User: The target is a bacterial nuclear transport factor 2 family protein.

Target sequence: MSNKEVAKKYIEFFCSGEIEKLSVLLSPDLFFSGTFFIFHSAKEYLDNLRKNPPEKCNHKIISITENEDSIAIFYEYQKPEKTLPVAQLFKIKNQKIQEVLLVFDGRVLT

Starting binder: QNVRNLTYDEARRIVETVIEKKREVGAEPRPDDTEEMAIDLALKRAKVYGELTKEELIKKLLRMLQ

Computed backbone of the complex, before any changes:
Amino acid sequence: MSNKEVAKKYIEFFCSGEIEKLSVLLSPDLFFSGTFFIFHSAKEYLDNLRKNPPEKCNHKIISITENEDSIAIFYEYQKPEKTLPVAQLFKIKNQKIQEVLLVFDGRVLT
Amino acid sequence: QNVRNLTYDEARRIVETVIEKKREVGAEPRPDDTEEMAIDLALKRAKVYGELTKEELIKKLLRMLQ
Repeated sequence: MSNKEVAKKYIEFFCSGEIEKLSVLLSPDLFFSGTFFIFHSAKEYLDNLRKNPPEKCNHKIISITENEDSIAIFYEYQKPEKTLPVAQLFKIKNQKIQEVLLVFDGRVLT
Repeated sequence: QNVRNLTYDEARRIVETVIEKKREVGAEPRPDDTEEMAIDLALKRAKVYGELTKEELIKKLLRMLQ
């Protein structure tokens, strides 16, 4: 499975609420830089998701770009009341996500 | 008991609770303006989901704020 496919599966599993399938994609040493919070390990990130399971939503990939070191995905979280544009930058090694930067507008009404 | 007319002070206390719960799993709030951005979001979501209780809004924010 390519690094691009790993990043796409991460978004799919997050949006579908399949946290245990998502967990298989993460390096234990994950560094997750969110818009509001930073998680310093896969354990911290997953503990948060298990306690606060994300609401299921649809998603639509807008663009995927990659270079030697990283994959950037611009996509939409599609909820009934509003669609939220989101960008995530992934660094992946050996099919495990090592770093994530999550960017969205924290001041949007959605 | 719903959040339809949530005040700024009530929203701030809700966000403080959200931050406390995030810290329980080891998460660190980003420096600059995270609390103010979260308060603004809480007020906006309270208008959209005015039927929620404060506890339900806290749960929603815990899921949304990453």

Expert: All structures and outcomes here are computed predictions, which only experiments could confirm.

User: What does E28Y do to the binder?

Expert: It ranks far worse than the start. The binder's loop residue E28 pairs its backbone with target I38, and both rests against and hydrogen-bonds to target H40. Tyrosine leaves no reliable binding pose, perhaps because its ring fits poorly there.

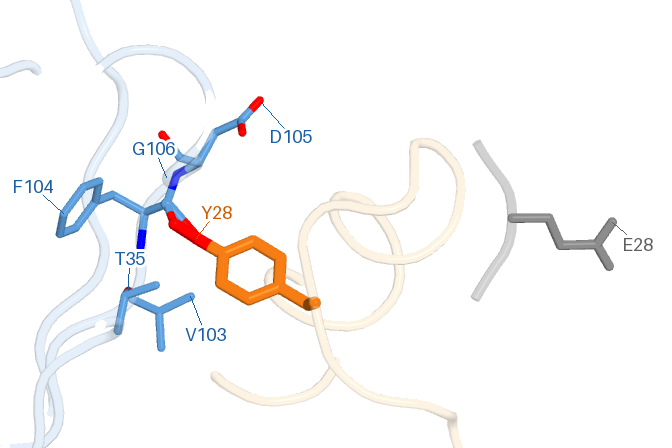
E28Y is shown with the old side chain gray, the new one orange, and target residues, including T35 and F104, blue. These views use one predicted model apiece and draw its polar contacts as dashes; the text follows the consensus of the predictions, so the two can differ.

User: What about E28W+D40Y?

Expert: This also ranks far worse. Besides replacing E28, it puts a ring at binder position 40 in helix 2, where aspartate only grazes target R107. The binder's placement becomes uncertain, and the two effects cannot be separated.

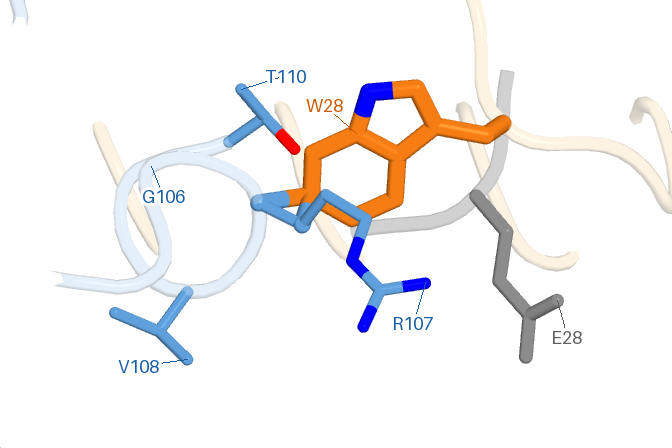
E28W is shown with target G106, R107, V108 and T110.

User: And A27G+L62N?

Expert: The pair ranks far worse. The binder's loop residue A27 sits against target F37 and F39, while its L62, in helix 3, meets target N52. Glycine may cost packing and loosen the loop, but there is no dependable pose to check.

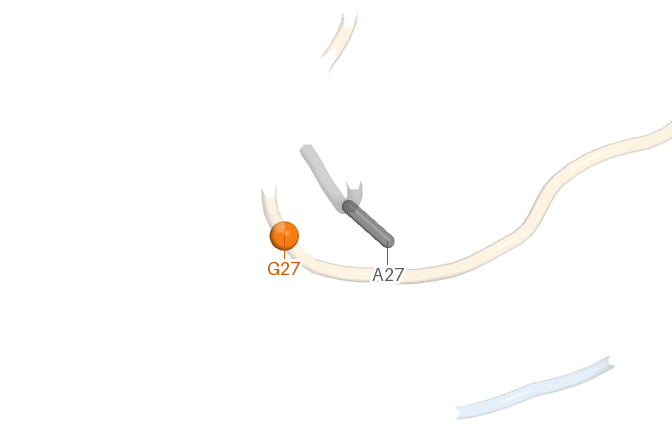
The close-up shows A27G.

User: How does A38S+R63H fare?

Expert: Far worse than the start. Binder A38, in helix 2, touches target F36. Binder R63, in helix 3, lies along target N52 and P53, bonds to the latter's backbone and forms a salt bridge with target E55. No clear pose emerges; added polarity at 38 or lost reach and charge at 63 could be responsible.

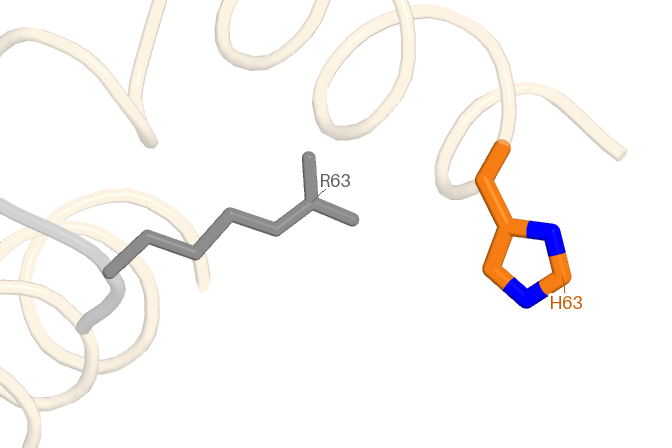
The close-up shows R63H.

User: What happens with L62Q?

Expert: The ranking is about level, so the start remains the current lead. Glutamine keeps leucine's contact with target N52 and adds a hydrogen bond to it, for no evident gain.

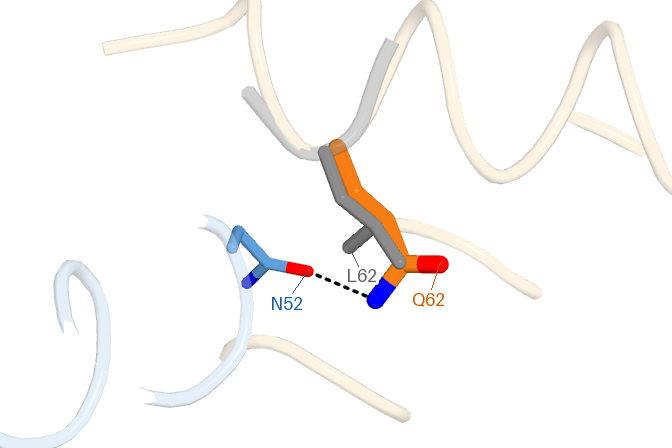
L62Q is shown with target N52.

User: And L41N?

Expert: It ranks far worse. Binder L41, in helix 2, only brushes target F36, G106 and T110, so its contacts hardly explain why the variant lacks a trustworthy pose. Leucine may support the binder's own fold.

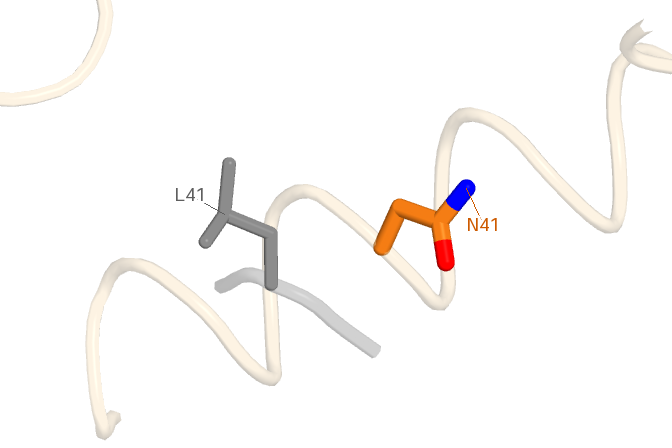
The close-up shows L41N.

User: What does E28L give?

Expert: A far worse ranking, with no settled pose. Tyrosine and leucine each fare badly alone, suggesting that this spot beside target H40 prefers polar, charged glutamate to a greasier side chain.

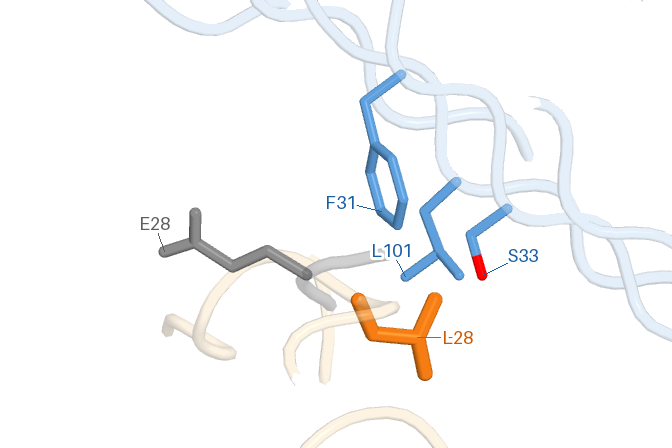
E28L is shown with target F31, S33 and L101.

User: How about Y49N?

Expert: That trial ranks far worse. The binder's loop tyrosine hydrogen-bonds to target E81. Asparagine may be too short to stand in, though its pose is too uncertain to tell.

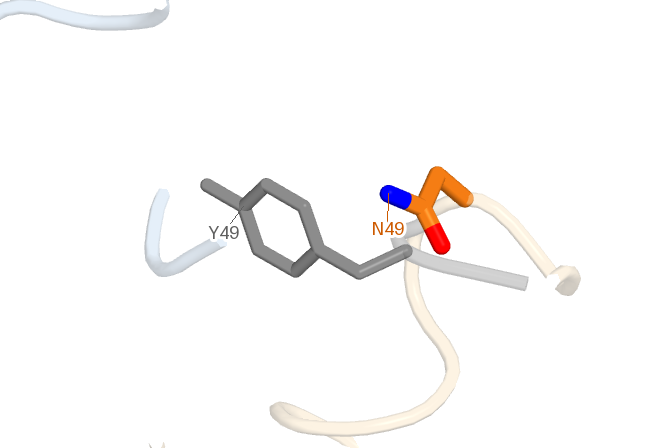
The close-up shows Y49N.

User: And L62V?

Expert: Valine ranks worse. It still touches target N52, so the contacts offer no explanation. Unlike leucine and glutamine, it branches next to the backbone, which may suit helix 3 less well.

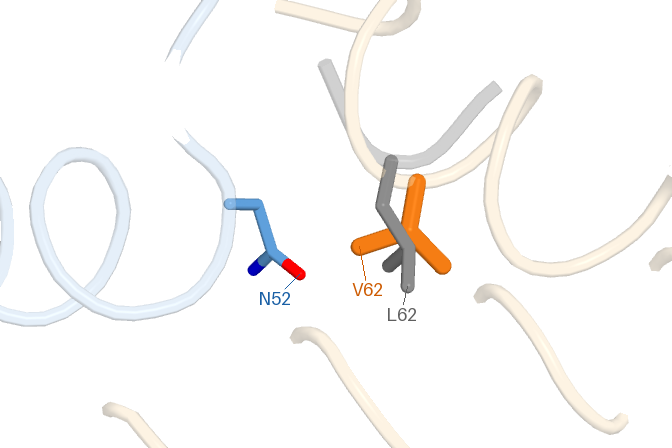
L62V is shown with target N52.

User: What comes of P29Y?

Expert: It ranks far worse. Binder P29 rests on target F37, and with tyrosine the binder cannot be placed reliably. Proline's rigid ring plausibly shapes this loop.

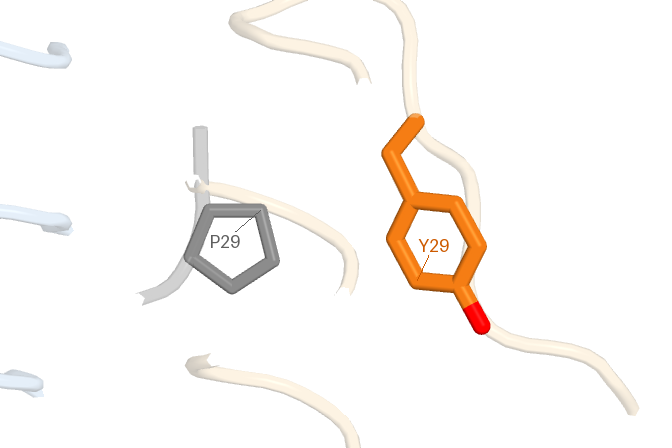
The close-up shows P29Y.

User: What about A38L?

Expert: It ranks better and becomes the current lead. Alanine reaches only target F36, whereas leucine also reaches target F37, and fuller hydrophobic cover of these rings probably helps. The gain comes even though binder A27 loses target F37 and binder E28 loses its hydrogen bond to target H40, so that bond alone seems not to explain glutamate's importance.

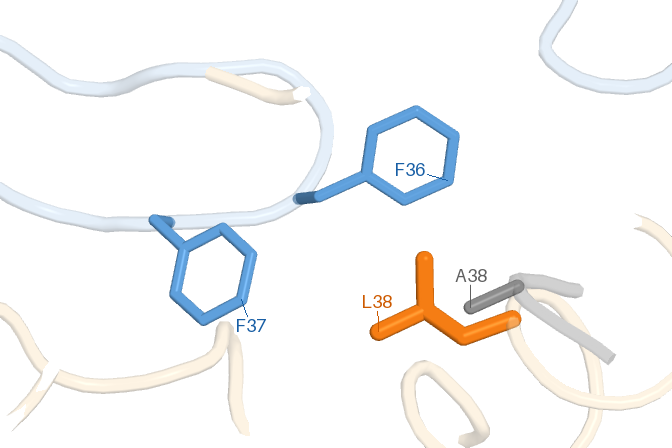
A38L is shown with target F36 and F37.

User: How does V25R+T34Y do?

Expert: Far worse than the current lead. Binder V25, in helix 1, nestles against target D47, N48 and K51. Arginine loses the first contact and brings positive charge near target K51, a likely repulsion. Binder loop position 34 touches target F36 with either side chain. Other contacts shift too, and neither change is isolated.

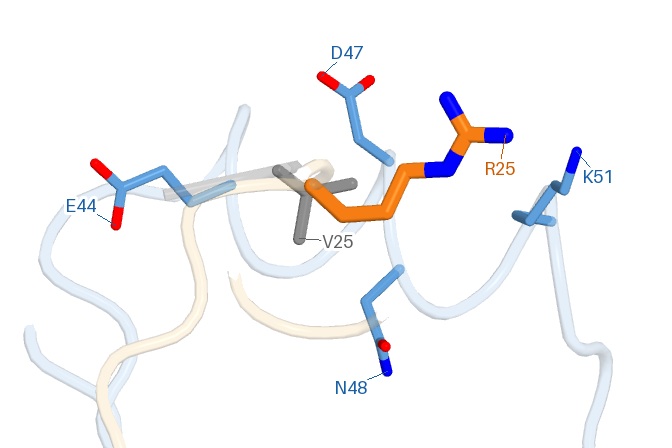
V25R is shown with target E44, D47, N48 and K51.

User: And K22M+R45M?

Expert: Together they rank worse. In binder helix 1, M22 keeps contact with target F37 and N48 and adds target F39, but loses lysine's hydrogen bond to target N48. In helix 2, M45 gives up arginine's bonds to the backbone of target L109 and T110. Binder Q66 also moves from target F14, T35 and F36 toward target N48, L49 and N52. Any of these might contribute.

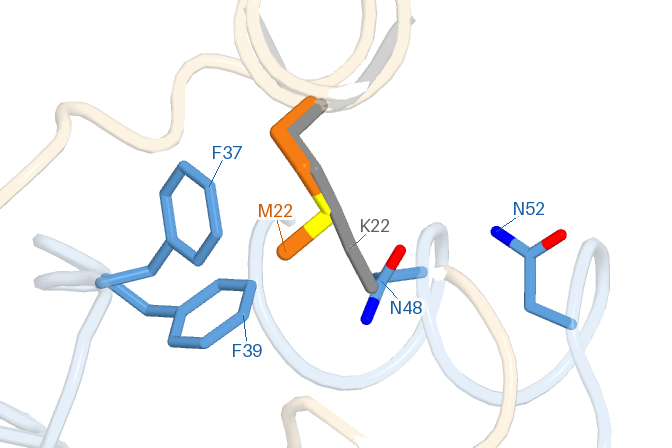
K22M is shown with target F37, F39, N48 and N52.

User: What about K22R+R63G?

Expert: This ranks far worse. Binder R22 keeps lysine's contacts and adds target F39, while G63 loses the packing against target N52 and the bond to target P53's backbone. Binder L65 also leaves target F37. Glycine, which tends to destabilize helices, is the likelier cause, though it is not tested alone.

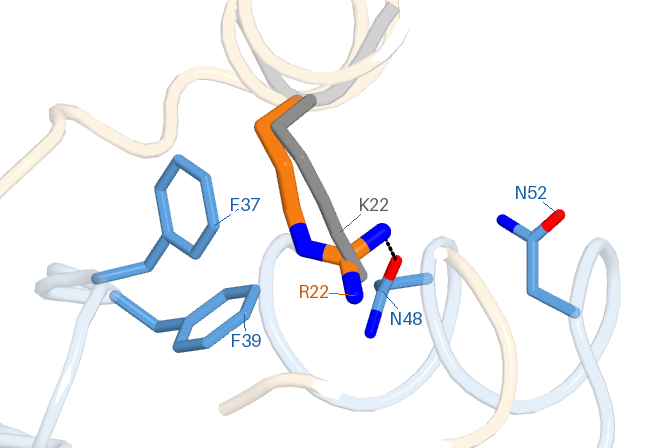
K22R is shown with target F37, F39, N48 and N52.

User: What does K44N do?

Expert: The ranking is essentially unchanged, and the change is not kept. Binder K44, in helix 2, leans on target T110, which asparagine scarcely reaches. That contact appears to matter little.

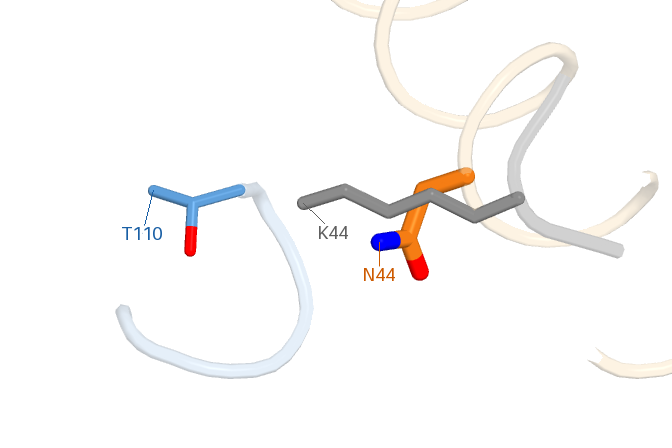
K44N is shown with target T110.

User: And D33V+R45T?

Expert: The pair ranks better, joining A38L in the current lead. The binder's loop residue D33 has no lasting target contact, but valine settles against target F36. Binder L41 now meets that ring too, while binder T34 leaves it. T45 gives up arginine's backbone bonds to target L109 and T110. Extra hydrophobic packing may outweigh that loss, but neither change can be credited separately.

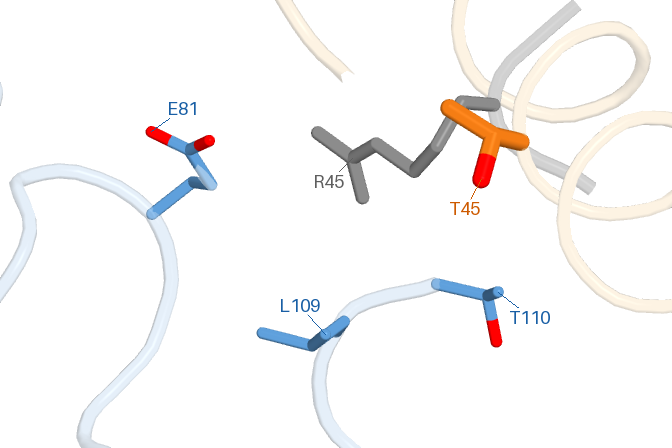
R45T is shown with target E81, L109 and T110.

User: How does R30N compare?

Expert: It ranks about the same, so R30 stays. In this binder loop, asparagine loses the hydrogen bond to target S33 but keeps the bonds to the backbone of target G34 and F36, and the packing against target T35, F36 and I38. Those shared contacts may be what counts.

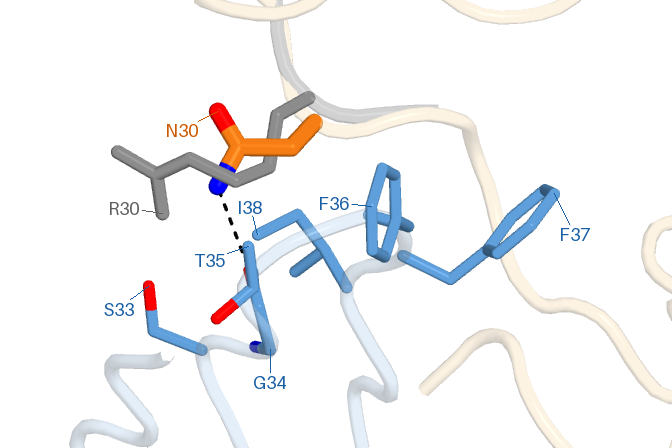
R30N is shown with target S33 through I38.

User: And M64D?

Expert: It ranks better and is kept. At this helix 3 position, aspartate retains methionine's contact with target L109 and adds a salt bridge to target K79. That attraction presumably outweighs the nearby negative charge of target E55. Elsewhere, binder Y49 gains contact with target T110, and binder R63 leaves target N52.

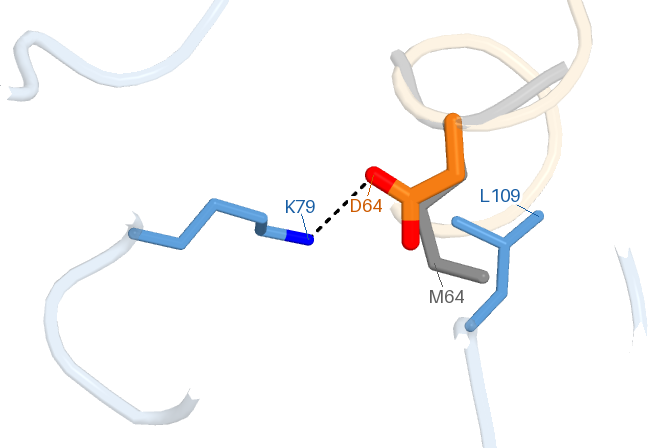
M64D is shown with target K79 and L109.

User: Which design is best overall, and what does this target want?

Expert: The best carries D33V+A38L+R45T+M64D. It ranks far better than the start, with a confidently predicted interface.

Final binder: QNVRNLTYDEARRIVETVIEKKREVGAEPRPDVTEEMLIDLALKTAKVYGELTKEELIKKLLRDLQ

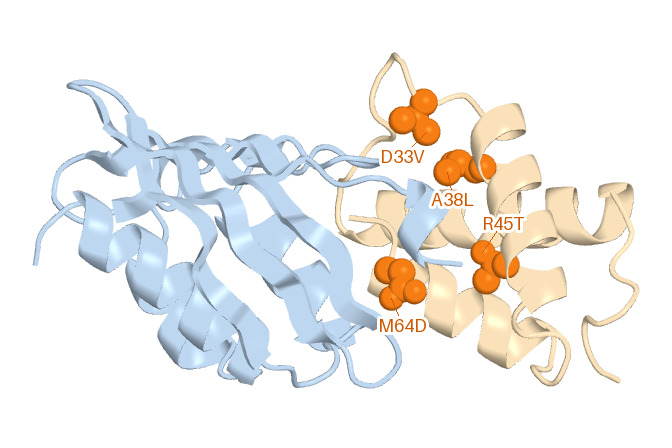
The final complex shows the target in pale blue and the binder in pale orange, with side chains that differ from the start as orange spheres.

The predictions favor hydrophobic cover for target F36 and F37, supplied by binder P29, V33, L38, L41 and L65, alongside backbone pairing from binder E28, R30 and Q66. Around that patch they favor complementary polar groups: binder K22 with target N48, binder R63 with target E55, and binder D64 with target K79. Binder positions 30 and 44 tolerate asparagine, and 62 accepts glutamine.

On the binder, the predictions disfavor aromatic residues or leucine at 28, tyrosine at 29, asparagine at 41 or 49, and valine at 62. With less certainty, since these come only in paired changes, they also argue against glycine at 27 or 63 and positive charge at 25, beside target K51.